# Fitting a nanobody to a DUF3783 protein, side chain by side chain

The surface this nanobody covers is a patch of loop, helix and strand on a DUF3783 domain-containing protein from Pectinatus. It mixes aromatic and aliphatic side chains with charged ones.

The target, possibly a single domain of the full protein: MDKRKEEKILLYNFSDEEYLNQISGIFKALRIQVVILKPEDYCQKIGYLLKLPGFSVVERDEDKDFDFNHEVLVFYNIKNKRLDEVLKKLRNADIEIIYKAVVTPLNRFWSLERLCLSIQKEHGYILEQKSKNE

The starting nanobody: QLQLVESGGGLVQAGGSLRLSCTASGSNLLMGWFRQGPGKEREFVAVINWITGATYYVDSVKGRFTISRDNAKNTLYLQMNSLKSEDTAVYYCAALKGANLLARTYWGKGTRVTVSS

Predicted structure:
Amino acid sequence: MDKRKEEKILLYNFSDEEYLNQISGIFKALRIQVVILKPEDYCQKIGYLLKLPGFSVVERDEDKDFDFNHEVLVFYNIKNKRLDEVLKKLRNADIEIIYKAVVTPLNRFWSLERLCLSIQKEHGYILEQKSKNE
Amino acid sequence: QLQLVESGGGLVQAGGSLRLSCTASGSNLLMGWFRQGPGKEREFVAVINWITGATYYVDSVKGRFTISRDNAKNTLYLQMNSLKSEDTAVYYCAALKGANLLARTYWGKGTRVTVSS
């Protein structure tokens, strides 16, 4: 039985090649598969980008762009304890990536664009709550 | 506070129809149906974007099953037509709550569908 137990991290919007290599190196040292996404991948379903069965390519609208000016990490099949280890490694390396999400059975049907917007909305909510507590 | 209550399962003859319902509490972004047949892993059946209404189905049910929603009643439906014995399973309602690292899928208790020949 080929049970997919492979851990993967999708990396989106990393423009600094040296920074990207540093971060990818940390994940590879943990034996996590690194998937570097392209700008045009915004329209694809998360499940397709993960190469999960049952997901097909989505035809890109050539007249549409997605300008999301933040680095994003998307975690697939990484259990809570293991995820805590990954986050600790990033913290110890002074790497701060604000936009991070986990893949679920349902959000893998979102596009990357939709996932990024969901992360951005949640981050704005967190900042709003901090402002009310000050 | 998050509660998903399925109903509509039962025993049905092959070729027959059933309509499953799932009443949810709170806000939802995505809802869907999964099923688990005897001795099998839970598998995806259908999903609906709660906001846009966009749908997606596993190939084996396309043209036979229809997922829909009623936003006013916060209720998800699965209309199952032309049922086959291989559709026999416990059907689970699922909802996506939260975002980012806190995104979680919530599951109902399931409703049993048995398709007899």

Residues are numbered sequentially along each chain, not by an antibody scheme. Structures and binding effects all come from a prediction model, so they are plausible guesses rather than measurements.

At the start, the nanobody's framework and binding loops (CDRs) lie over the target's Thr104 to Trp110 stretch, and CDR3 reaches on toward target Val102 and Glu122. Each round changes the parent sequence, meaning the best design so far, and is compared with it. All changes are in the binder.

## Round 1

What happens with L30K in CDR1 and N100L in CDR3?

Result: Predicted binding is far weaker, and the parent sequence stays.

In the parent, binder Leu30 rests against target Leu106, Asn107 and Trp110, while binder Asn100 pairs backbones with target Val102. The variant cannot be placed reliably, so its contacts are unknown. A charge in a largely hydrophobic spot is a plausible problem, but either change could be responsible.

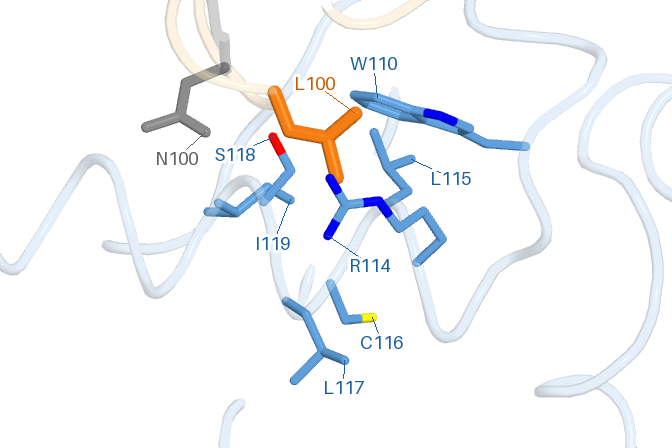
N100L laid onto the parent's pose, with the old side chain gray, the new one orange and target residues, including Ser118 and Ile119, blue. The close-ups each come from a single predicted structure, whose polar contacts are dashed; the text goes by what most predictions agree on, which may be fewer bonds.

## Round 2

How does Y56W, just past CDR2, affect binding?

Result: The variant is predicted to bind much more tightly and becomes the parent sequence.

Binder Tyr56 touches target Phe109 and hydrogen-bonds to the backbone of target Gly54. Tryptophan gives up that bond but spans both Phe109 and Lys45 of the target, so its broader ring may cover this spot better. Elsewhere, binder Ala99 settles against target Trp110 and Ser118, which may also contribute.

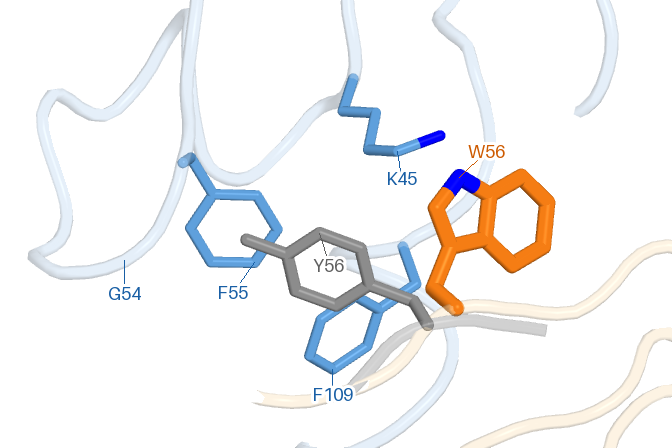
Y56W with target Lys45, Gly54, Phe55 and Phe109.

## Round 3

What does an aromatic ring do in CDR1, through L30Y?

Result: This change is predicted to be very harmful and is dropped.

Of the leucine's target partners, Leu106, Asn107 and Trp110, tyrosine keeps only Trp110. Neighbouring binder Leu29 also loses its hold on that tryptophan. The likely reading is that this space fits a leucine and cannot accommodate a long, rigid ring.

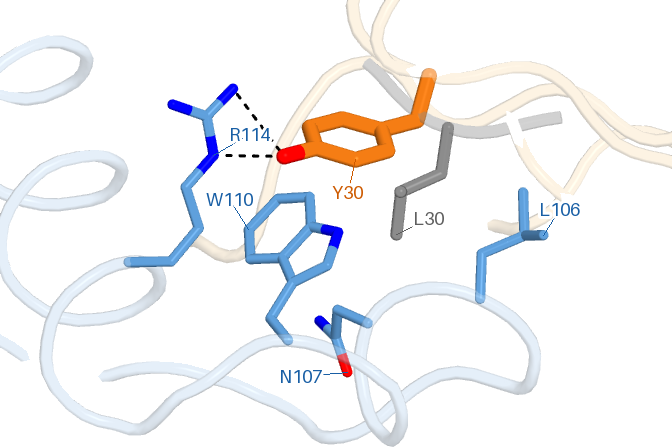
L30Y with target Leu106, Asn107, Trp110 and Arg114.

## Round 4

What comes of pairing L29W in CDR1 with G98H in CDR3?

Result: Predicted binding is stronger, and both changes carry forward.

Binder Leu29 touches only target Trp110, whereas tryptophan extends to Ser118, Lys121 and Glu122 on the target helix and hydrogen-bonds to the glutamate. Binder His98 also bonds to Glu122, which the glycine only grazed. Donors around this carboxylate make chemical sense, though the round does not separate the two changes.

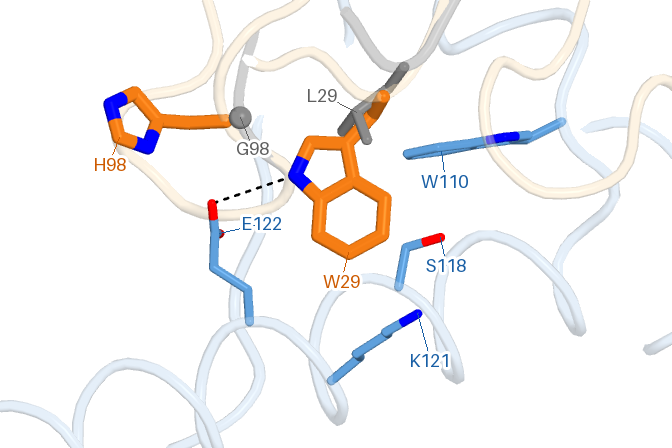
L29W and G98H with target Trp110, Ser118, Lys121 and Glu122.

## Round 5

How does CDR3 respond to L96Y and N100G?

Result: The pair is predicted to impair binding severely, so neither is kept.

Binder Leu96 bridges target Thr104, Leu106 and Trp110. Tyrosine meets target Thr104 and Pro105 instead, leaving the large hydrophobic partners behind. Binder Gly100 retains a backbone hydrogen bond to target Glu122 but loses the side-chain one, and binder Trp29 gives up much of its helix contact. Any of these losses could matter.

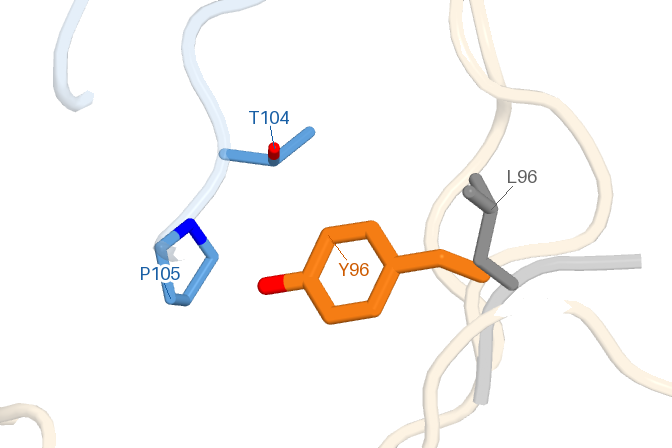
L96Y with target Thr104 and Pro105, the old binder laid onto the new pose.

## Round 6

What about L30V in CDR1 alongside R104L in CDR3?

Result: This design is predicted to bind far more weakly, leaving the parent sequence in place.

No dependable arrangement of the complex emerges. In the parent, binder Arg104 only brushes target Thr104, while binder Leu30 nestles among target Leu106, Asn107 and Trp110. Valine may be too short for that space, but an effect of losing the arginine cannot be excluded.

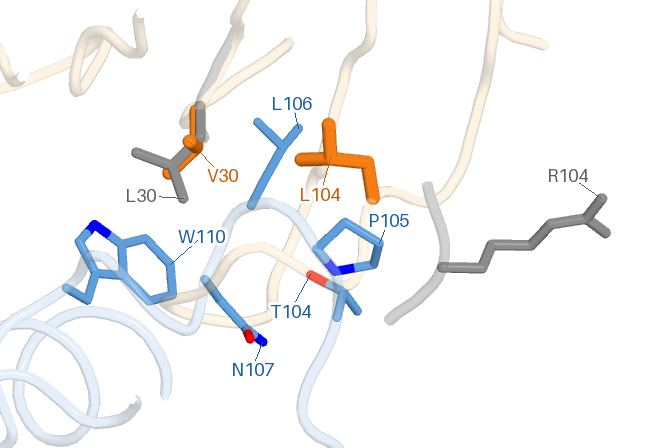
L30V and R104L laid onto the parent's pose, near target Thr104, Leu106, Asn107 and Trp110.

## Round 7

What is the effect of N49W in CDR2?

Result: Predicted binding is weaker, and the change is set aside.

Binder Asn49 hardly reaches target Trp110 and Arg114, and tryptophan lies against both. The added contact does not explain the outcome. One possibility is that the ring crowds the arginine without offering it a polar partner.

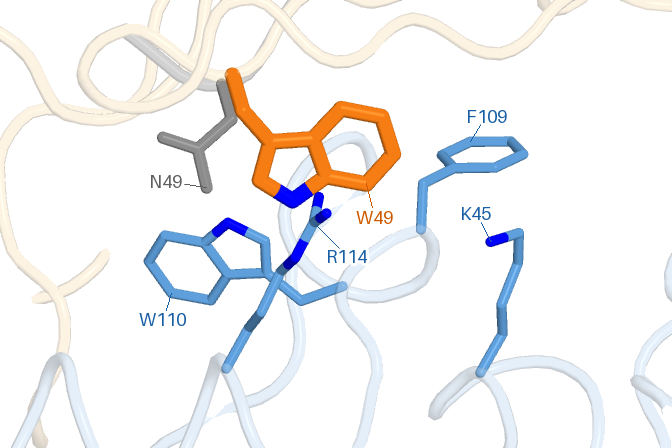
N49W with target Lys45, Phe109, Trp110 and Arg114.

## Round 8

How do N28V in CDR1 and N49D in CDR2 fare?

Result: Together they are predicted to improve binding, and both join the parent sequence.

Aspartate is about the size of the loosely engaged asparagine, yet binder Asp49 hydrogen-bonds to target Trp110 and forms a salt bridge with target Arg114. Binder Thr52 now meets that arginine too. Binder position 28 has no lasting target contact before or after, so the charge pairing is the likelier cause, although it is not tested alone.

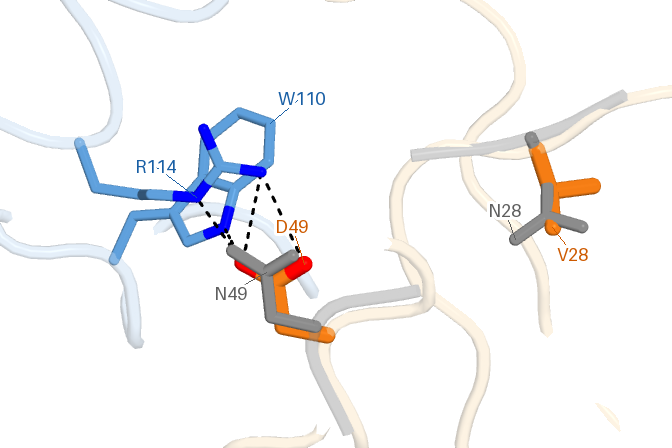
N49D and N28V with target Trp110 and Arg114.

## Round 9

What happens when W29R and H98R place arginines beside the target helix?

Result: Predicted binding is about the same, and the parent sequence is retained.

Both arginines form salt bridges with target Glu122 in place of hydrogen bonds. However, binder position 29 loses its packing along the helix, and binder Asn100 loses its backbone pairing with target Val102. The gains and losses may cancel.

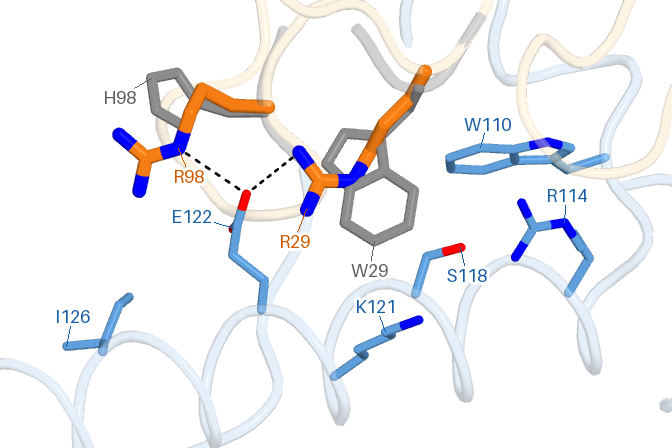
W29R and H98R with target Trp110, Ser118, Lys121 and Glu122.

## Round 10

What do L96I and N100S do to CDR3?

Result: They are predicted to be harmless, but bring no advantage and are not adopted.

Binder Ile96 keeps target Thor104 and Leu106 while letting go of Trp110. Binder Ser100 reproduces the asparagine's hydrogen bonds to target Val102 and Glu122. Unlike the changes in round 5, these preserve an aliphatic side chain and a small polar one, which probably explains the tolerance.

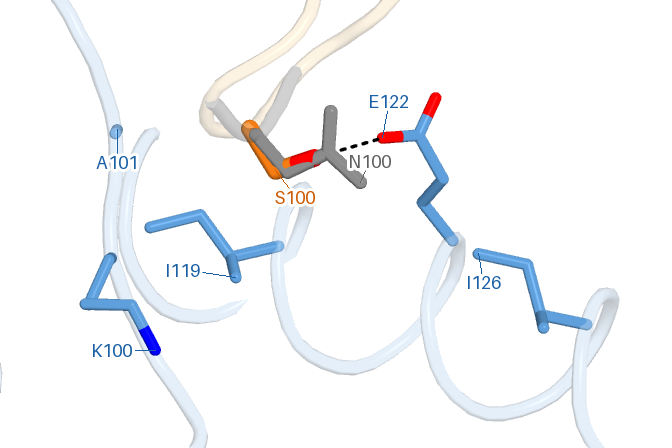
N100S with target Lys100, Ala101, Ile119, Glu122 and Ile126.

## Round 11

How does the design take A99R and R104T, both in CDR3?

Result: Predicted binding is much weaker, and both are discarded.

Binder Ala99 tucks against target Trp110 and Ser118. Arginine keeps those partners and adds a salt bridge to target Glu122, but binder Trp29 and the backbone of binder Asn100 lose hydrogen bonds to that glutamate. The long side chain may displace its neighbours. R104T removes only a faint contact with target Thr104, though it could affect the loop's shape.

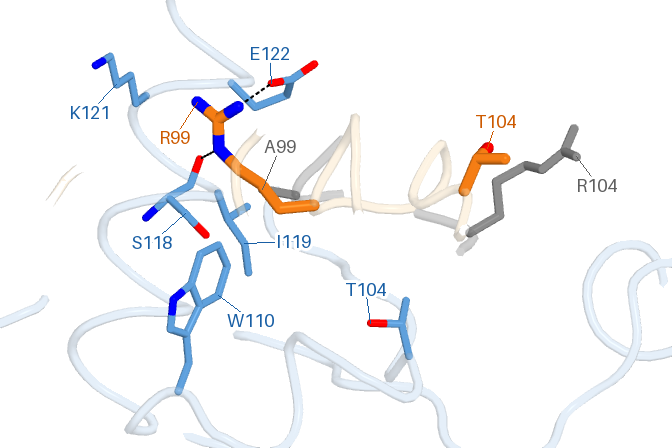
A99R and R104T with target Thr104, Trp110, Ser118 and Glu122.

## Round 12

What does W29L, a return to the starting residue in CDR1, do?

Result: Predicted binding is essentially unchanged, and the parent keeps its tryptophan.

Leucine holds on to target Trp110 but gives up Ser118, Lys121 and Glu122, so these helix contacts appear dispensable here. That hints that G98H matters more in round 4, although the parent sequence has changed since then.

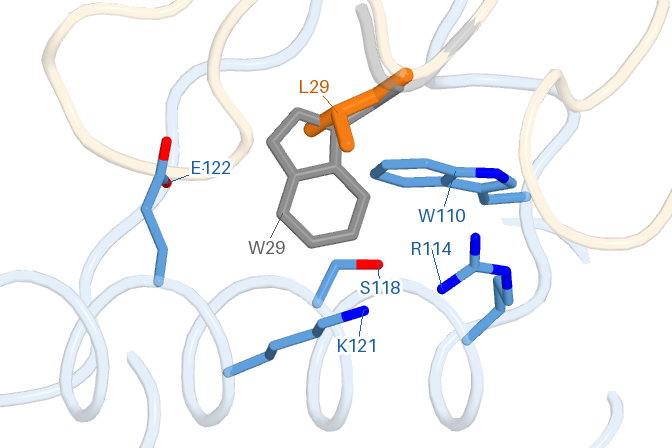
W29L with target Trp110, Ser118, Lys121 and Glu122.

## Round 13

What follows from G32P, just after CDR1, and L101I in CDR3?

Result: The combination is predicted to be very harmful and goes no further.

In the parent, binder Leu101 sits against target Phe75, Leu87 and Lys100 and pairs backbones with that lysine, while binder Gly32 skims target Leu106. The variant has no trustworthy pose. Proline could distort the nanobody's strand, or isoleucine's branching could fit the hydrophobic site poorly.

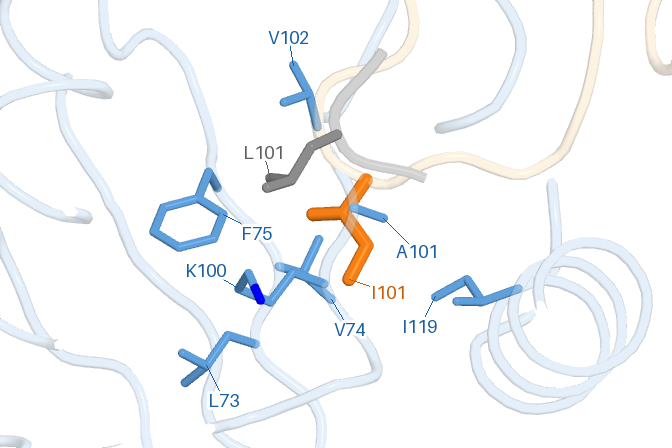
L101I laid onto the parent's pose, near target Phe75, Lys100, Ala101 and Val102.

## Round 14

How do H98R and R104S in CDR3 compare with the parent sequence?

Result: The pair is predicted to be harmless, and the parent stands.

Binder Arg98 replaces histidine's hydrogen bond to target Glu122 with a salt bridge. Binder Ser104, like the arginine before it, scarcely meets target Thr104. Either polar partner seems to satisfy the glutamate, and arginine at 104 is not essential in this setting.

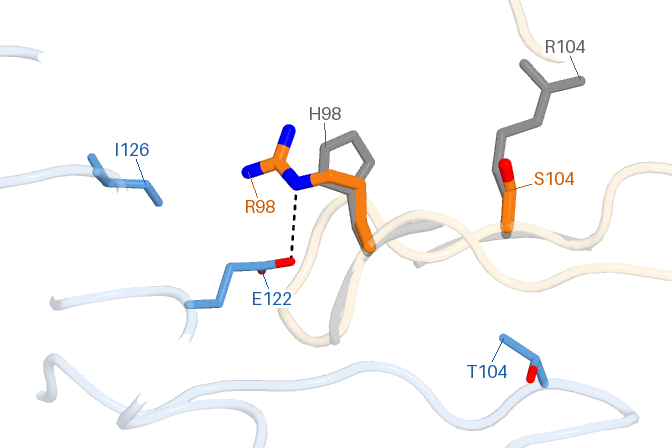
H98R and R104S with target Thr104, Glu122 and Ile126.

## Round 15

What happens when W56Y restores the starting residue beyond CDR2?

Result: The variant is predicted to bind about as tightly, and Trp56 stays in the binder.

Tyrosine keeps target Lys45 and loses Phe109, while binder Trp29 picks up target Tyr125. The contacts do not readily explain why this swap matters so much in round 2 and so little now. Changes adopted since then may make the interface less reliant on it.

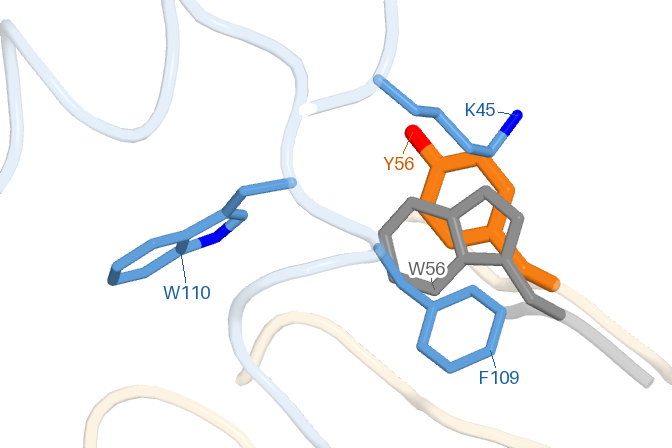
W56Y with target Lys45, Phe109 and Trp110.

## Round 16

What does W29L in CDR1 do when joined by L96K in CDR3?

Result: Together they are predicted to impair binding greatly, and neither is retained.

Binder Leu29 again touches only target Trp110. Since W29L alone is neutral, the evidence points to L96K. Lysine keeps target Thr104 and Leu106 but trades Trp110 for Asn107. Binder Ala99 also loses Trp110, and binder Asn100 no longer pairs with target Val102. Isoleucine gives up Trp110 harmlessly in round 10, so a charge in hydrophobic surroundings is the likelier problem.

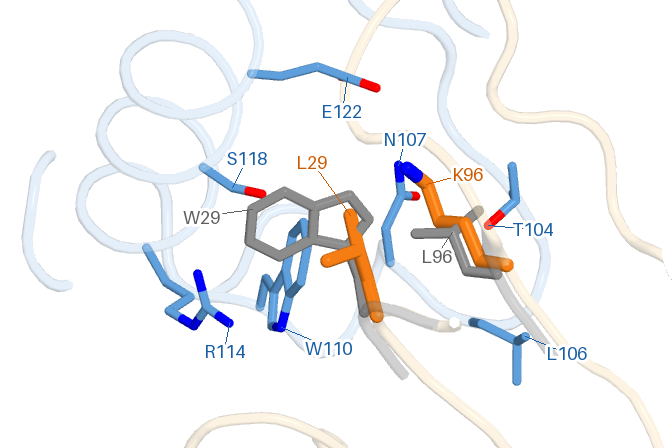
L96K and W29L with target Thr104, Leu106, Asn107 and Trp110.

## Round 17

What is the outcome of T52E and W56I, in and beside CDR2?

Result: This variant is predicted to bind more weakly and is not kept.

Binder Thr52 touches target Arg114, whereas glutamate forms a salt bridge with target Lys121. Binder Ile56 leaves target Lys45 and Phe109 for Trp110, and binder Leu30 loses target Leu106. The pattern suggests a shifted nanobody, which either change could cause.

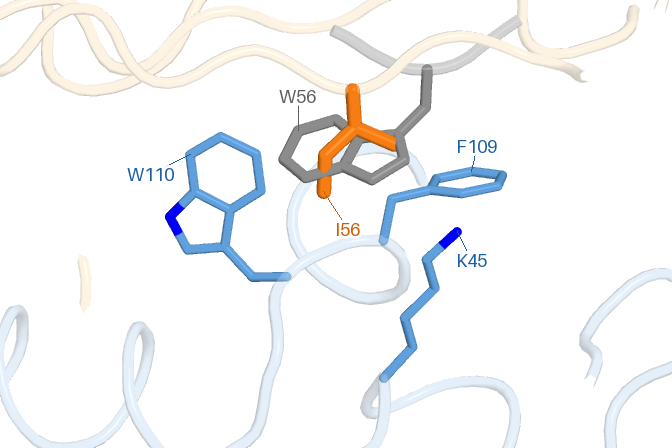
W56I with target Lys45, Phe109 and Trp110.

## The resulting design

The best design comes from round 8. It carries N28V, L29W, N49D, Y56W and G98H, has a confidently modelled interface, and is predicted to bind far more tightly than the start.

Its sequence: QLQLVESGGGLVQAGGSLRLSCTASGSVWLMGWFRQGPGKEREFVAVIDWITGATWYVDSVKGRFTISRDNAKNTLYLQMNSLKSEDTAVYYCAALKHANLLARTYWGKGTRVTVSS

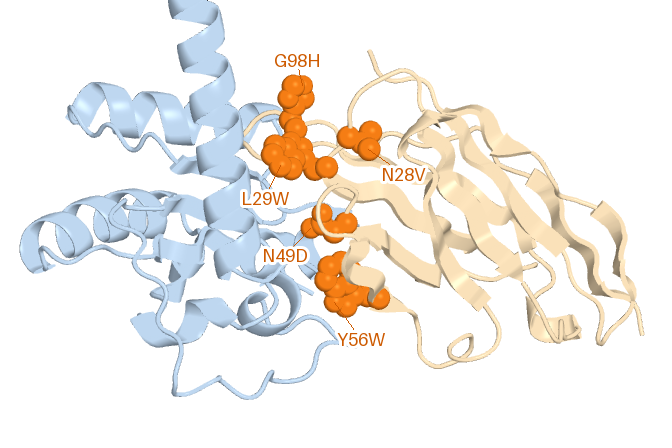
The whole final complex, with the target pale blue, the binder pale orange and side chains that differ from the start as orange spheres.

## What this target wants from a binder

The predictions favor a snug hydrophobic centre. Binder Leu30 and an aliphatic residue at 96, leucine or isoleucine, cover the area around target Leu106 and Trp110. Binder Phe34, Phe44 and Val47, never varied here, extend that cover to target Pro105 and Phe109.

In CDR3, the favored binders have histidine or arginine at 98 facing target Glu122, a compact alanine at 99, asparagine or serine at 100, and leucine at 101 against target Phe75 and Leu87. In and near CDR2, they have aspartate at 49 opposite target Arg114 and an aromatic ring at 56. Much of this rests on paired changes. Binder position 29 is permissive, accepting tryptophan, leucine or arginine.

The predictions argue against bulky rings at binder positions 30 and 49 and lysine at 96. Less certainly, they disfavor lysine or valine at 30, tyrosine at 96, arginine at 99 and proline at 32. A new contact or salt bridge is no guarantee of stronger predicted binding, especially when it costs neighbouring residues their own.